The site on this bacterial DUF4258 domain-containing protein poses a mixed chemical problem. Its strands present aromatic side chains among charged and polar ones, so a binder has to cover greasy surface without leaving hydrogen-bonding groups stranded.

Target sequence: MKRIRLSTHACEQALERGATEAEAEEAIRKGSREPATRGREMCRYNFVFNRTWQGKRYSIKQVAPVIKEEANEIVVITVYTFYF

Starting minibinder, 75 residues: QEPIRARSDELVFRGDVVAISTGNQPVLVVLRDNRLRARMPDGEVFTWDLRLRGDTAEIFSNGRLLARARARYVQ

Predicted complex (target, then binder):
Amino acid sequence: MKRIRLSTHACEQALERGATEAEAEEAIRKGSREPATRGREMCRYNFVFNRTWQGKRYSIKQVAPVIKEEANEIVVITVYTFYF
Amino acid sequence: QEPIRARSDELVFRGDVVAISTGNQPVLVVLRDNRLRARMPDGEVFTWDLRLRGDTAEIFSNGRLLARARARYVQ
């Protein structure tokens, strides 16, 4: 199981977008994988949320890390979130 | 009786376009071939599958239902 490392940018984006490092890691290990730009991959995983984000209530938070998988580690480039 | 998946949002379509909430700001999403497609400002593209049943829209990701919302059409 490869080590996962969040870039400084990925940490900042996750925080700003309401995702934790643990959620990003879980999305990488358990989520789907699909092609992203520049030869990268995006992961997607759905979390039950049932909470308020920015004044509105949502049932589901989808966390989507964009990663570059290397021989000895997985580097997280950025993290997107989608609320439903 | 309270539904298990309470309808928290409506999907308001202006033509083939609807807004989806993100962690930052709403993203405009285009419906084409029963798929919602969003292009993020940095060029990444995300898709979701959409199933319309009357005036109810069901949004899927990876075969899993994410949301059930009322589809409302405006001009």
């Amino acid at each position: 199981m490869k080590r996962i490392r969040l870039s400084t940018h990925a940490c900042e984006q996750a925080l700003e977008r309401g995702a934790t490092e643990a959620e990003a890691e879980e999305a990488i290990r358990k989520g789907s994988r699909e092609p992203a730009t520049r030869g990268r991959e995006m992961c997607r995983y759905n979390f039950v949320f049932n909470r308020t984000w920015q004044g509105k209530r949502y049932s589901i938070k989808q966390v989507a890390p964009v990663i570059k998988e290397e021989a000895n580690e997985i580097v997280v480039i950025t993290v997107y979130t989608f609320y439903f | 009786q309270e539904p298990i998946r309470a309808r928290s949002d409506e999907l308001v379509f202006r033509g083939d376009v609807v807004a989806i909430s993100t962690g930052n700001q709403p993203v405009l999403v285009v419906l084409r071939d029963n798929r919602l497609r969003a292009r993020m400002p940095d060029g990444e593209v995300f898709t979701w599958d959409l199933r319309l049943r009357g005036d109810t829209a069901e949004i899927f990701s990876n075969g899993r239902l994410l949301a059930r919302a009322r589809a409302r059409y405006v001009q």

Every structure and every effect on binding described here comes from computation, not from experiment. Each candidate is made from, and compared with, the baseline, meaning the best design so far.

### Candidate 1

What does F46V do in binder strand 5?

Prediction: F46V sharply decreases predicted affinity. The phenylalanine lies against target M42, R44, A64, Y80 and F82, whereas the valine variant cannot be placed reliably. Valine is probably too short to span this patch. The starting design remains the baseline.

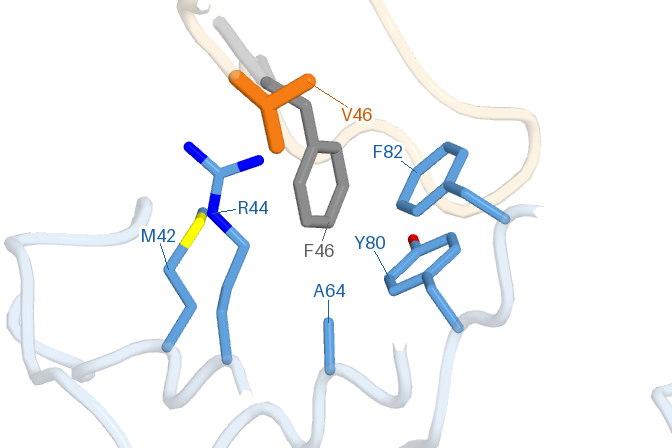
F46V overlaid on the baseline pose near target M42, R44, Y80 and F82, with the old side chain gray, the new one orange and target residues blue. These views use one predicted model apiece and draw its polar contacts as dashes; some don't hold up in repeat predictions, and the text doesn't count them.

### Candidate 2

How does the loop substitution G23Y fare?

Prediction: With G23Y, predicted binding is reduced. Glycine's backbone hydrogen bonds to target W53, Q54 and T81 give way to tyrosine packing against target E16, R17, G18, W53 and Y83. The added surface apparently does not repay the lost bonds.

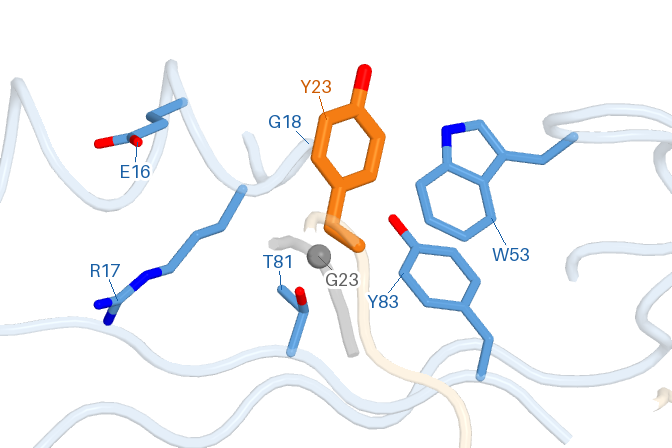
G23Y with target E16, R17, W53, T81 and Y83.

### Candidate 3

What follows from pairing M40W with D42F?

Prediction: M40W with D42F greatly reduces predicted binding. In the baseline, binder M40 in strand 4 rests on target Y80 and F82, and loop residue D42 hydrogen-bonds to that tyrosine. No dependable pose remains. The rings may crowd this area, though their separate effects are unresolved here.

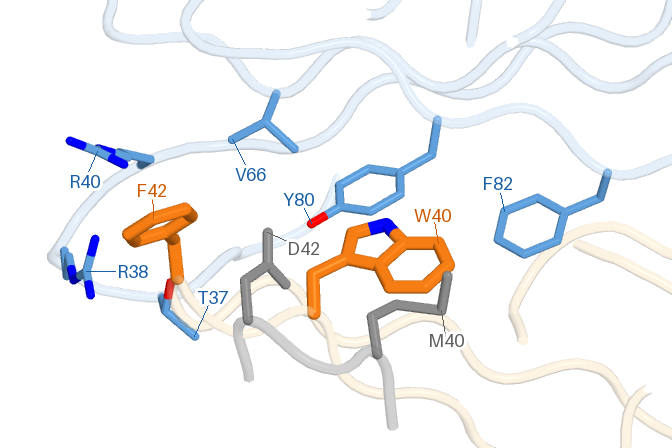
M40W and D42F overlaid near target T37, Y80 and F82.

### Candidate 4

What happens when strand 5 takes F46I and T47E?

Prediction: Predicted affinity decreases steeply with F46I and T47E. The original pair supplies a ring against target Y80 and F82 and a backbone hydrogen bond to target R44. The variant's placement is uncertain, so neither new side chain has contacts to interpret.

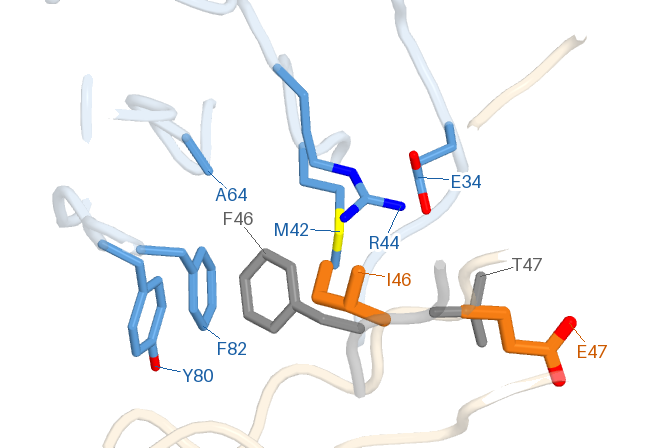
F46I and T47E overlaid near target M42, R44, Y80 and F82.

### Candidate 5

How do I20V and L66V act together?

Prediction: I20V plus L66V strongly reduces predicted binding. Binder I20 in strand 2 and L66 in strand 7 both touch target F84, and L66 also meets target N46. The variant has no reliable pose. Shorter side chains may leave the ring poorly enclosed, but neither substitution is tested alone.

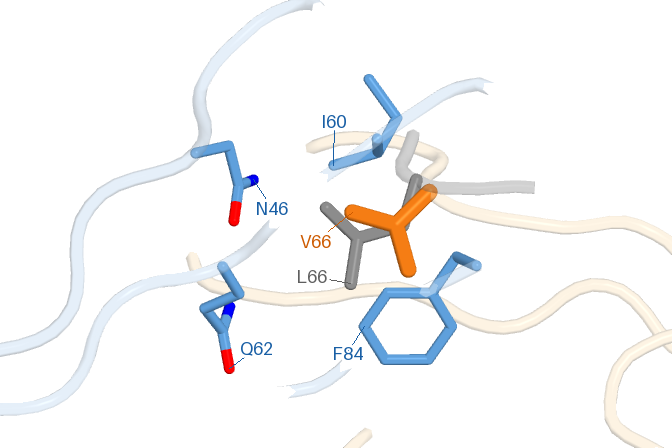
L66V with target N46, I60, Q62 and F84.

### Candidate 6

What does F46I do by itself?

Prediction: F46I alone causes a large decrease in predicted affinity. The binder adopts another pose, in which isoleucine only grazes target S59, away from the phenylalanine's patch. Hydrophobicity seems insufficient without the broad, flat ring, and this substitution could account for candidate 4.

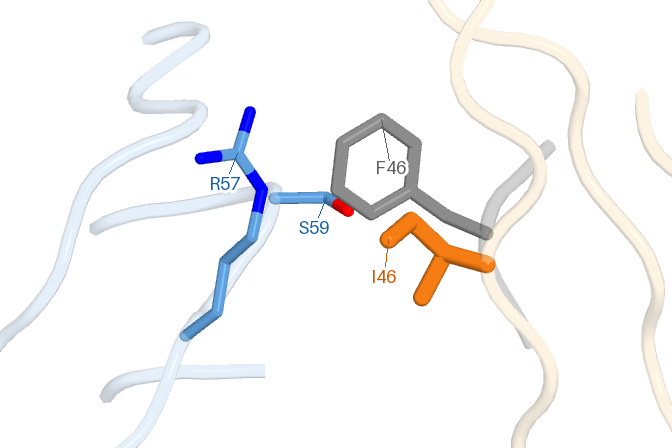
F46I with target R57 and S59, the two binders superposed.

### Candidate 7

What is the effect of T22F in the binder loop?

Prediction: T22F greatly reduces predicted binding. Both side chains contact target F82, but the neighbours suffer: binder S21 loses its hydrogen bond to target Y58, and binder G23 its backbone bond to target Q54. The bulkier residue probably displaces the loop.

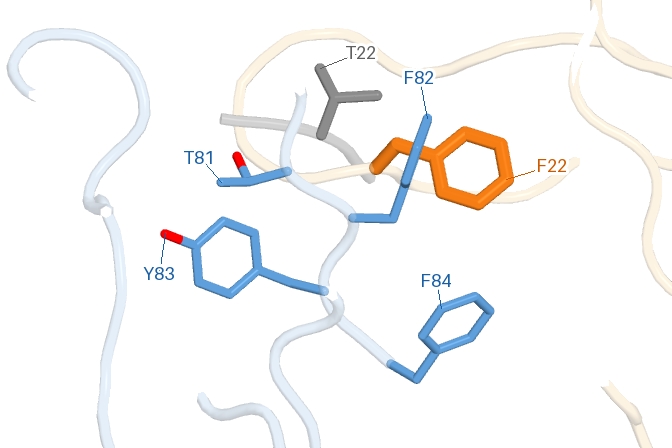
T22F with target T81, F82, Y83 and F84.

### Candidate 8

How does the design respond to F46E with N62L?

Prediction: Under F46E and N62L, predicted affinity decreases sharply. The pair removes the ring at binder position 46 and a loop amide that hydrogen-bonds to target S32, and no trustworthy pose emerges. A carboxylate likely suits the ring's largely nonpolar patch poorly, although N62L may contribute.

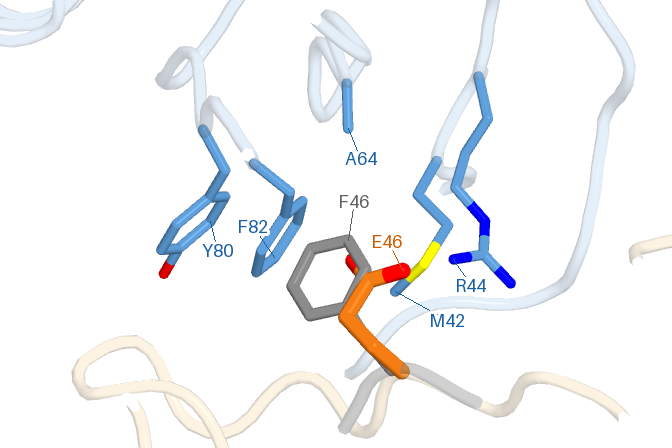
F46E overlaid near target M42, R44, A64, Y80 and F82.

### Candidate 9

What does W48L do in strand 5?

Prediction: W48L leaves predicted binding much reduced. Tryptophan hydrogen-bonds to target Q62 while lying against target F82 and F84. Leucine is smaller and has no side-chain donor, which may explain why the variant cannot be positioned with confidence.

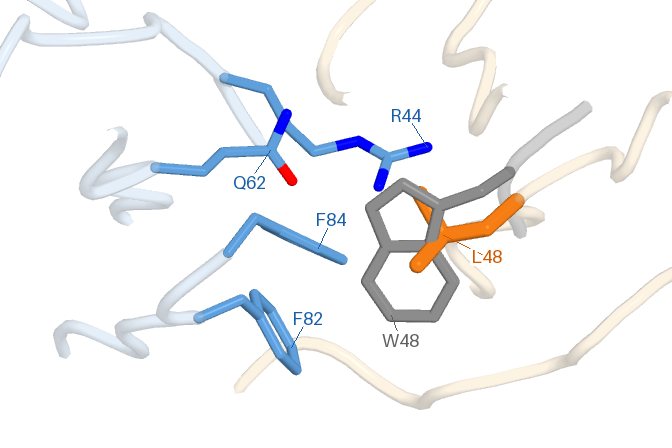
W48L overlaid near target Q62, F82 and F84.

### Candidate 10

What comes of the loop substitution D42W?

Prediction: D42W brings a large decrease in predicted affinity. It removes the carboxylate that hydrogen-bonds to target Y80, and the pose becomes uncertain. Together with candidate 3, this suggests that a small polar group fits here better than a ring.

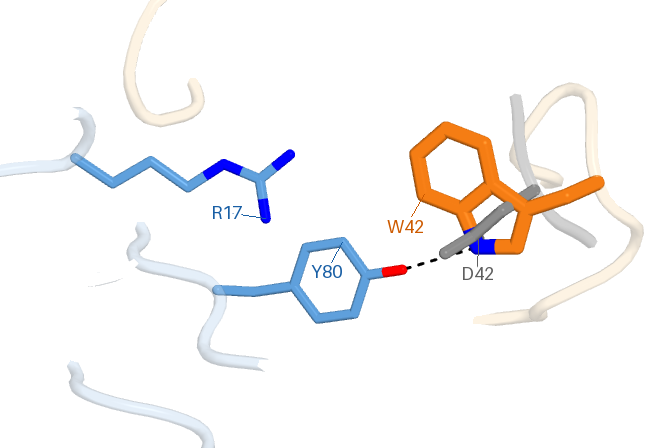
D42W with target R17 and Y80.

### Candidate 11

How does W48T compare with the baseline?

Prediction: Predicted binding is greatly reduced by W48T, and no convincing pose is found. Threonine can hydrogen-bond, but it is probably too short to reach target Q62 or cover target F82 and F84 as tryptophan does.

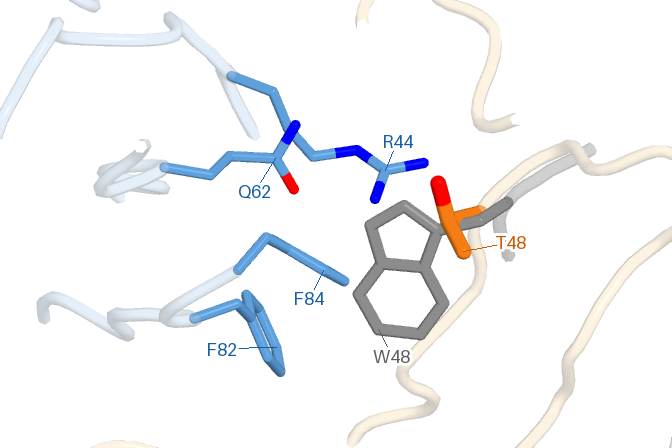
W48T overlaid near target R44, Q62, F82 and F84.

### Candidate 12

What does A38V change in strand 4?

Prediction: A38V decreases predicted affinity. Neither residue keeps a steady contact with the target, yet binder G23 loses its backbone bonds to target Q54 and T81, and binder F46 its contact with target R44. The effect looks indirect, perhaps through the binder's internal packing.

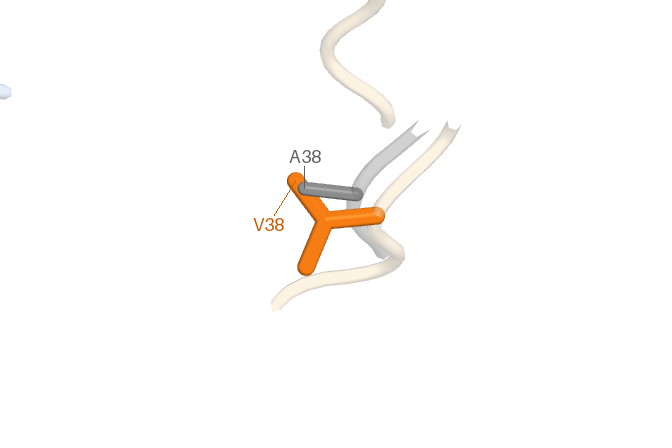
A38V, with no target residue near enough to draw.

### Candidate 13

How does D9M play out in a binder loop?

Prediction: With D9M, predicted affinity decreases markedly. Aspartate forms a salt bridge with target K56, while neutral methionine finds no lasting partner. Losing the charge pair is the likely cost.

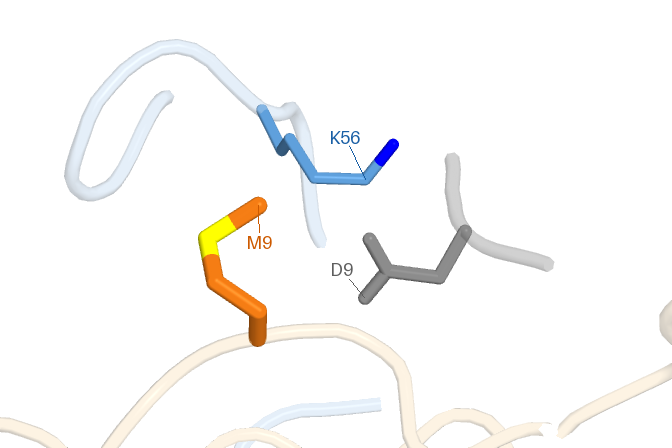
D9M with target K56, the two binders superposed.

### Candidate 14

What results from combining V29A and R64E?

Prediction: V29A with R64E greatly increases predicted affinity. In strand 7, arginine only brushes target N46, whereas glutamate packs against it and forms a hydrogen bond, plausibly accepting it from the amide. Binder position 29, in strand 3, has no steady target contact either way.

The binder loop also rearranges. Its backbone pairing with target Y83 passes from S21 to T22, S21 leaves target Y58, T22 meets target F84, and N24 bonds to target W53. Neither substitution is isolated, and both carry forward into the new baseline.

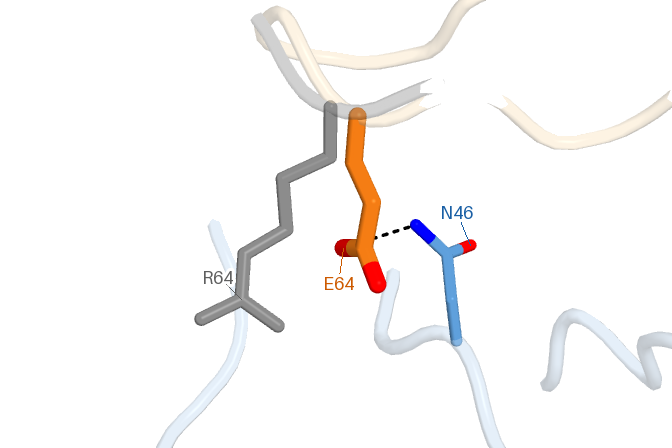
R64E with target N46.

### Candidate 15

What do E44L and E64T do to this baseline?

Prediction: E44L with E64T reduces predicted binding. Leucine in strand 5 touches target M42, V66 and Y80 but lacks glutamate's hydrogen bonds to target T37. Threonine scarcely reaches target N46, and binder M40, D42 and L66 each lose some packing. The missing polar bonds are a plausible cause, with either position possibly responsible.

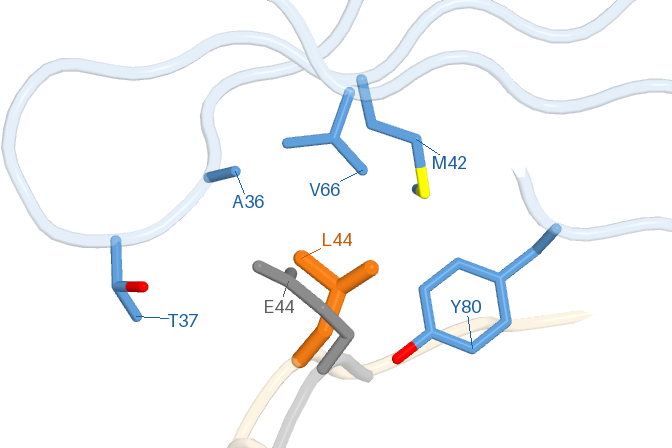
E44L with target T37, M42, V66 and Y80.

### Candidate 16

How does L66K fare in strand 7?

Prediction: L66K sharply decreases predicted affinity. Leucine sits against target N46 and F84. Lysine still touches that ring, but in a different pose that puts it near target K56. Repulsion between like charges and poorer nonpolar packing may both count.

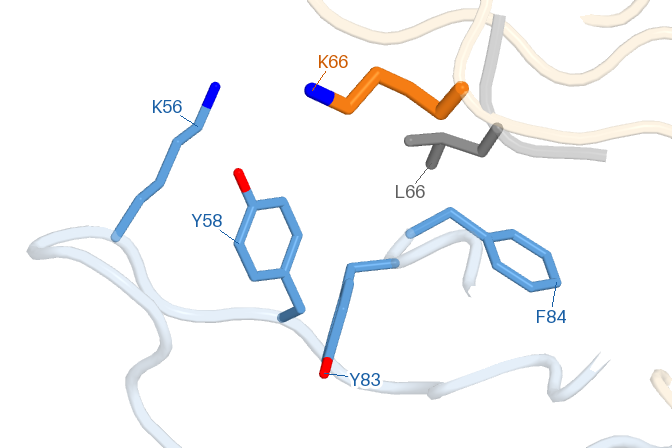
L66K with target K56, Y58, Y83 and F84, the two binders superposed.

### Candidate 17

What happens with G23L and E64V together?

Prediction: Predicted binding is reduced by G23L and E64V. Leucine trades glycine's backbone bond to target W53 for packing against target R17, W53 and Y83, while valine gives up the bond to target N46. Binder I20 and S21 gain contacts as T22 and N24 lose some. Packing again seems a poor replacement for hydrogen bonds, though the two effects cannot be separated.

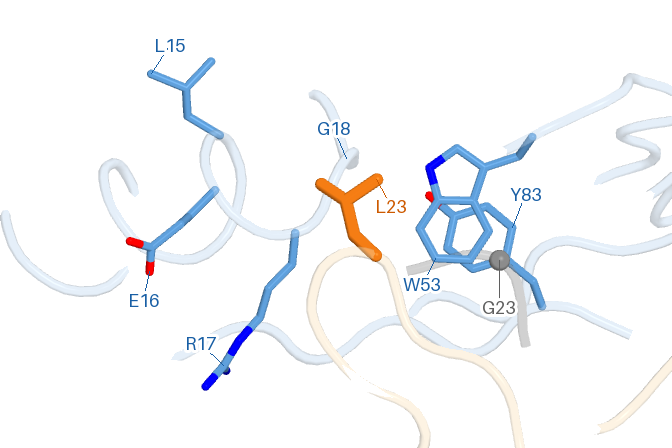
G23L with target R17, W53 and Y83, the two binders superposed.

### Candidate 18

What does A69K do in strand 7?

Prediction: A69K improves predicted binding. Alanine has no steady target contact, but lysine reaches target F84, probably using its long hydrocarbon stem. Binder A6 gains a backbone bond to target K56, and binder S8 bonds to the backbone of target R57 and touches target Y58. These gains apparently outweigh the lost contacts of binder T22 with target Y83 and F84, and of binder G23 with target W53. A69K joins the baseline.

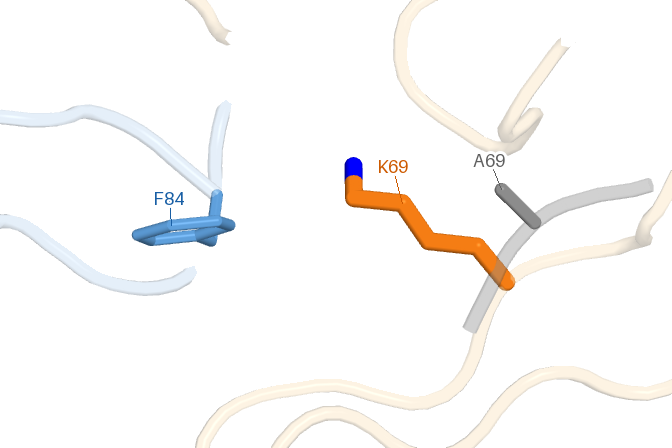
A69K with target F84.

### What this target wants

The best design of the series carries V29A, R64E and A69K. Its predicted binding is greatly improved over the start, and its interface is modelled with confidence.

Final sequence: QEPIRARSDELVFRGDVVAISTGNQPVLAVLRDNRLRARMPDGEVFTWDLRLRGDTAEIFSNGELLARKRARYVQ

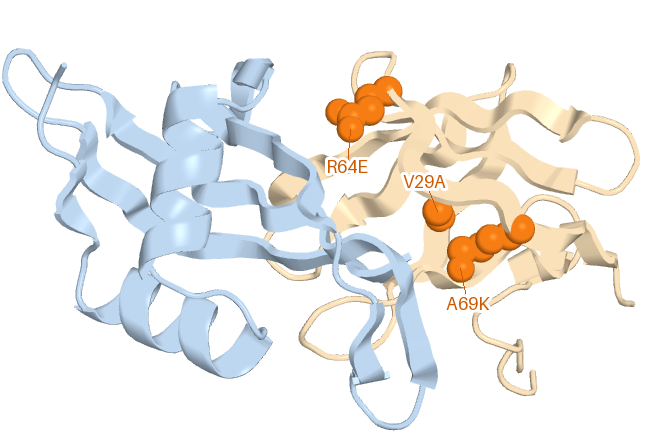
The final complex, with the target pale blue, the binder pale orange and the side chains that differ from the start as orange spheres.

The predictions favor large aromatics at binder positions 46 and 48, with phenylalanine over target Y80 and F82 and tryptophan bridging target Q62, F82 and F84. Around them, binder M40 adds flexible packing, while binder I20, L66 and K69 help enclose target F84.

At the rim, they favor matched polar partners: binder D42 with target Y80, binder E44 with target T37, and binder E64 with target N46, the last introduced only alongside V29A. The binder loop does best with compact T22 and G23, whose backbones form hydrogen bonds. Aspartate is preferred to methionine at binder position 9, although its salt bridge is absent from the final model.

The predictions argue against shrinking the central aromatics, adding bulk at binder positions 22, 23, 38 or 42, placing lysine at binder position 66, and exchanging rim hydrogen bonds for nonpolar contact alone.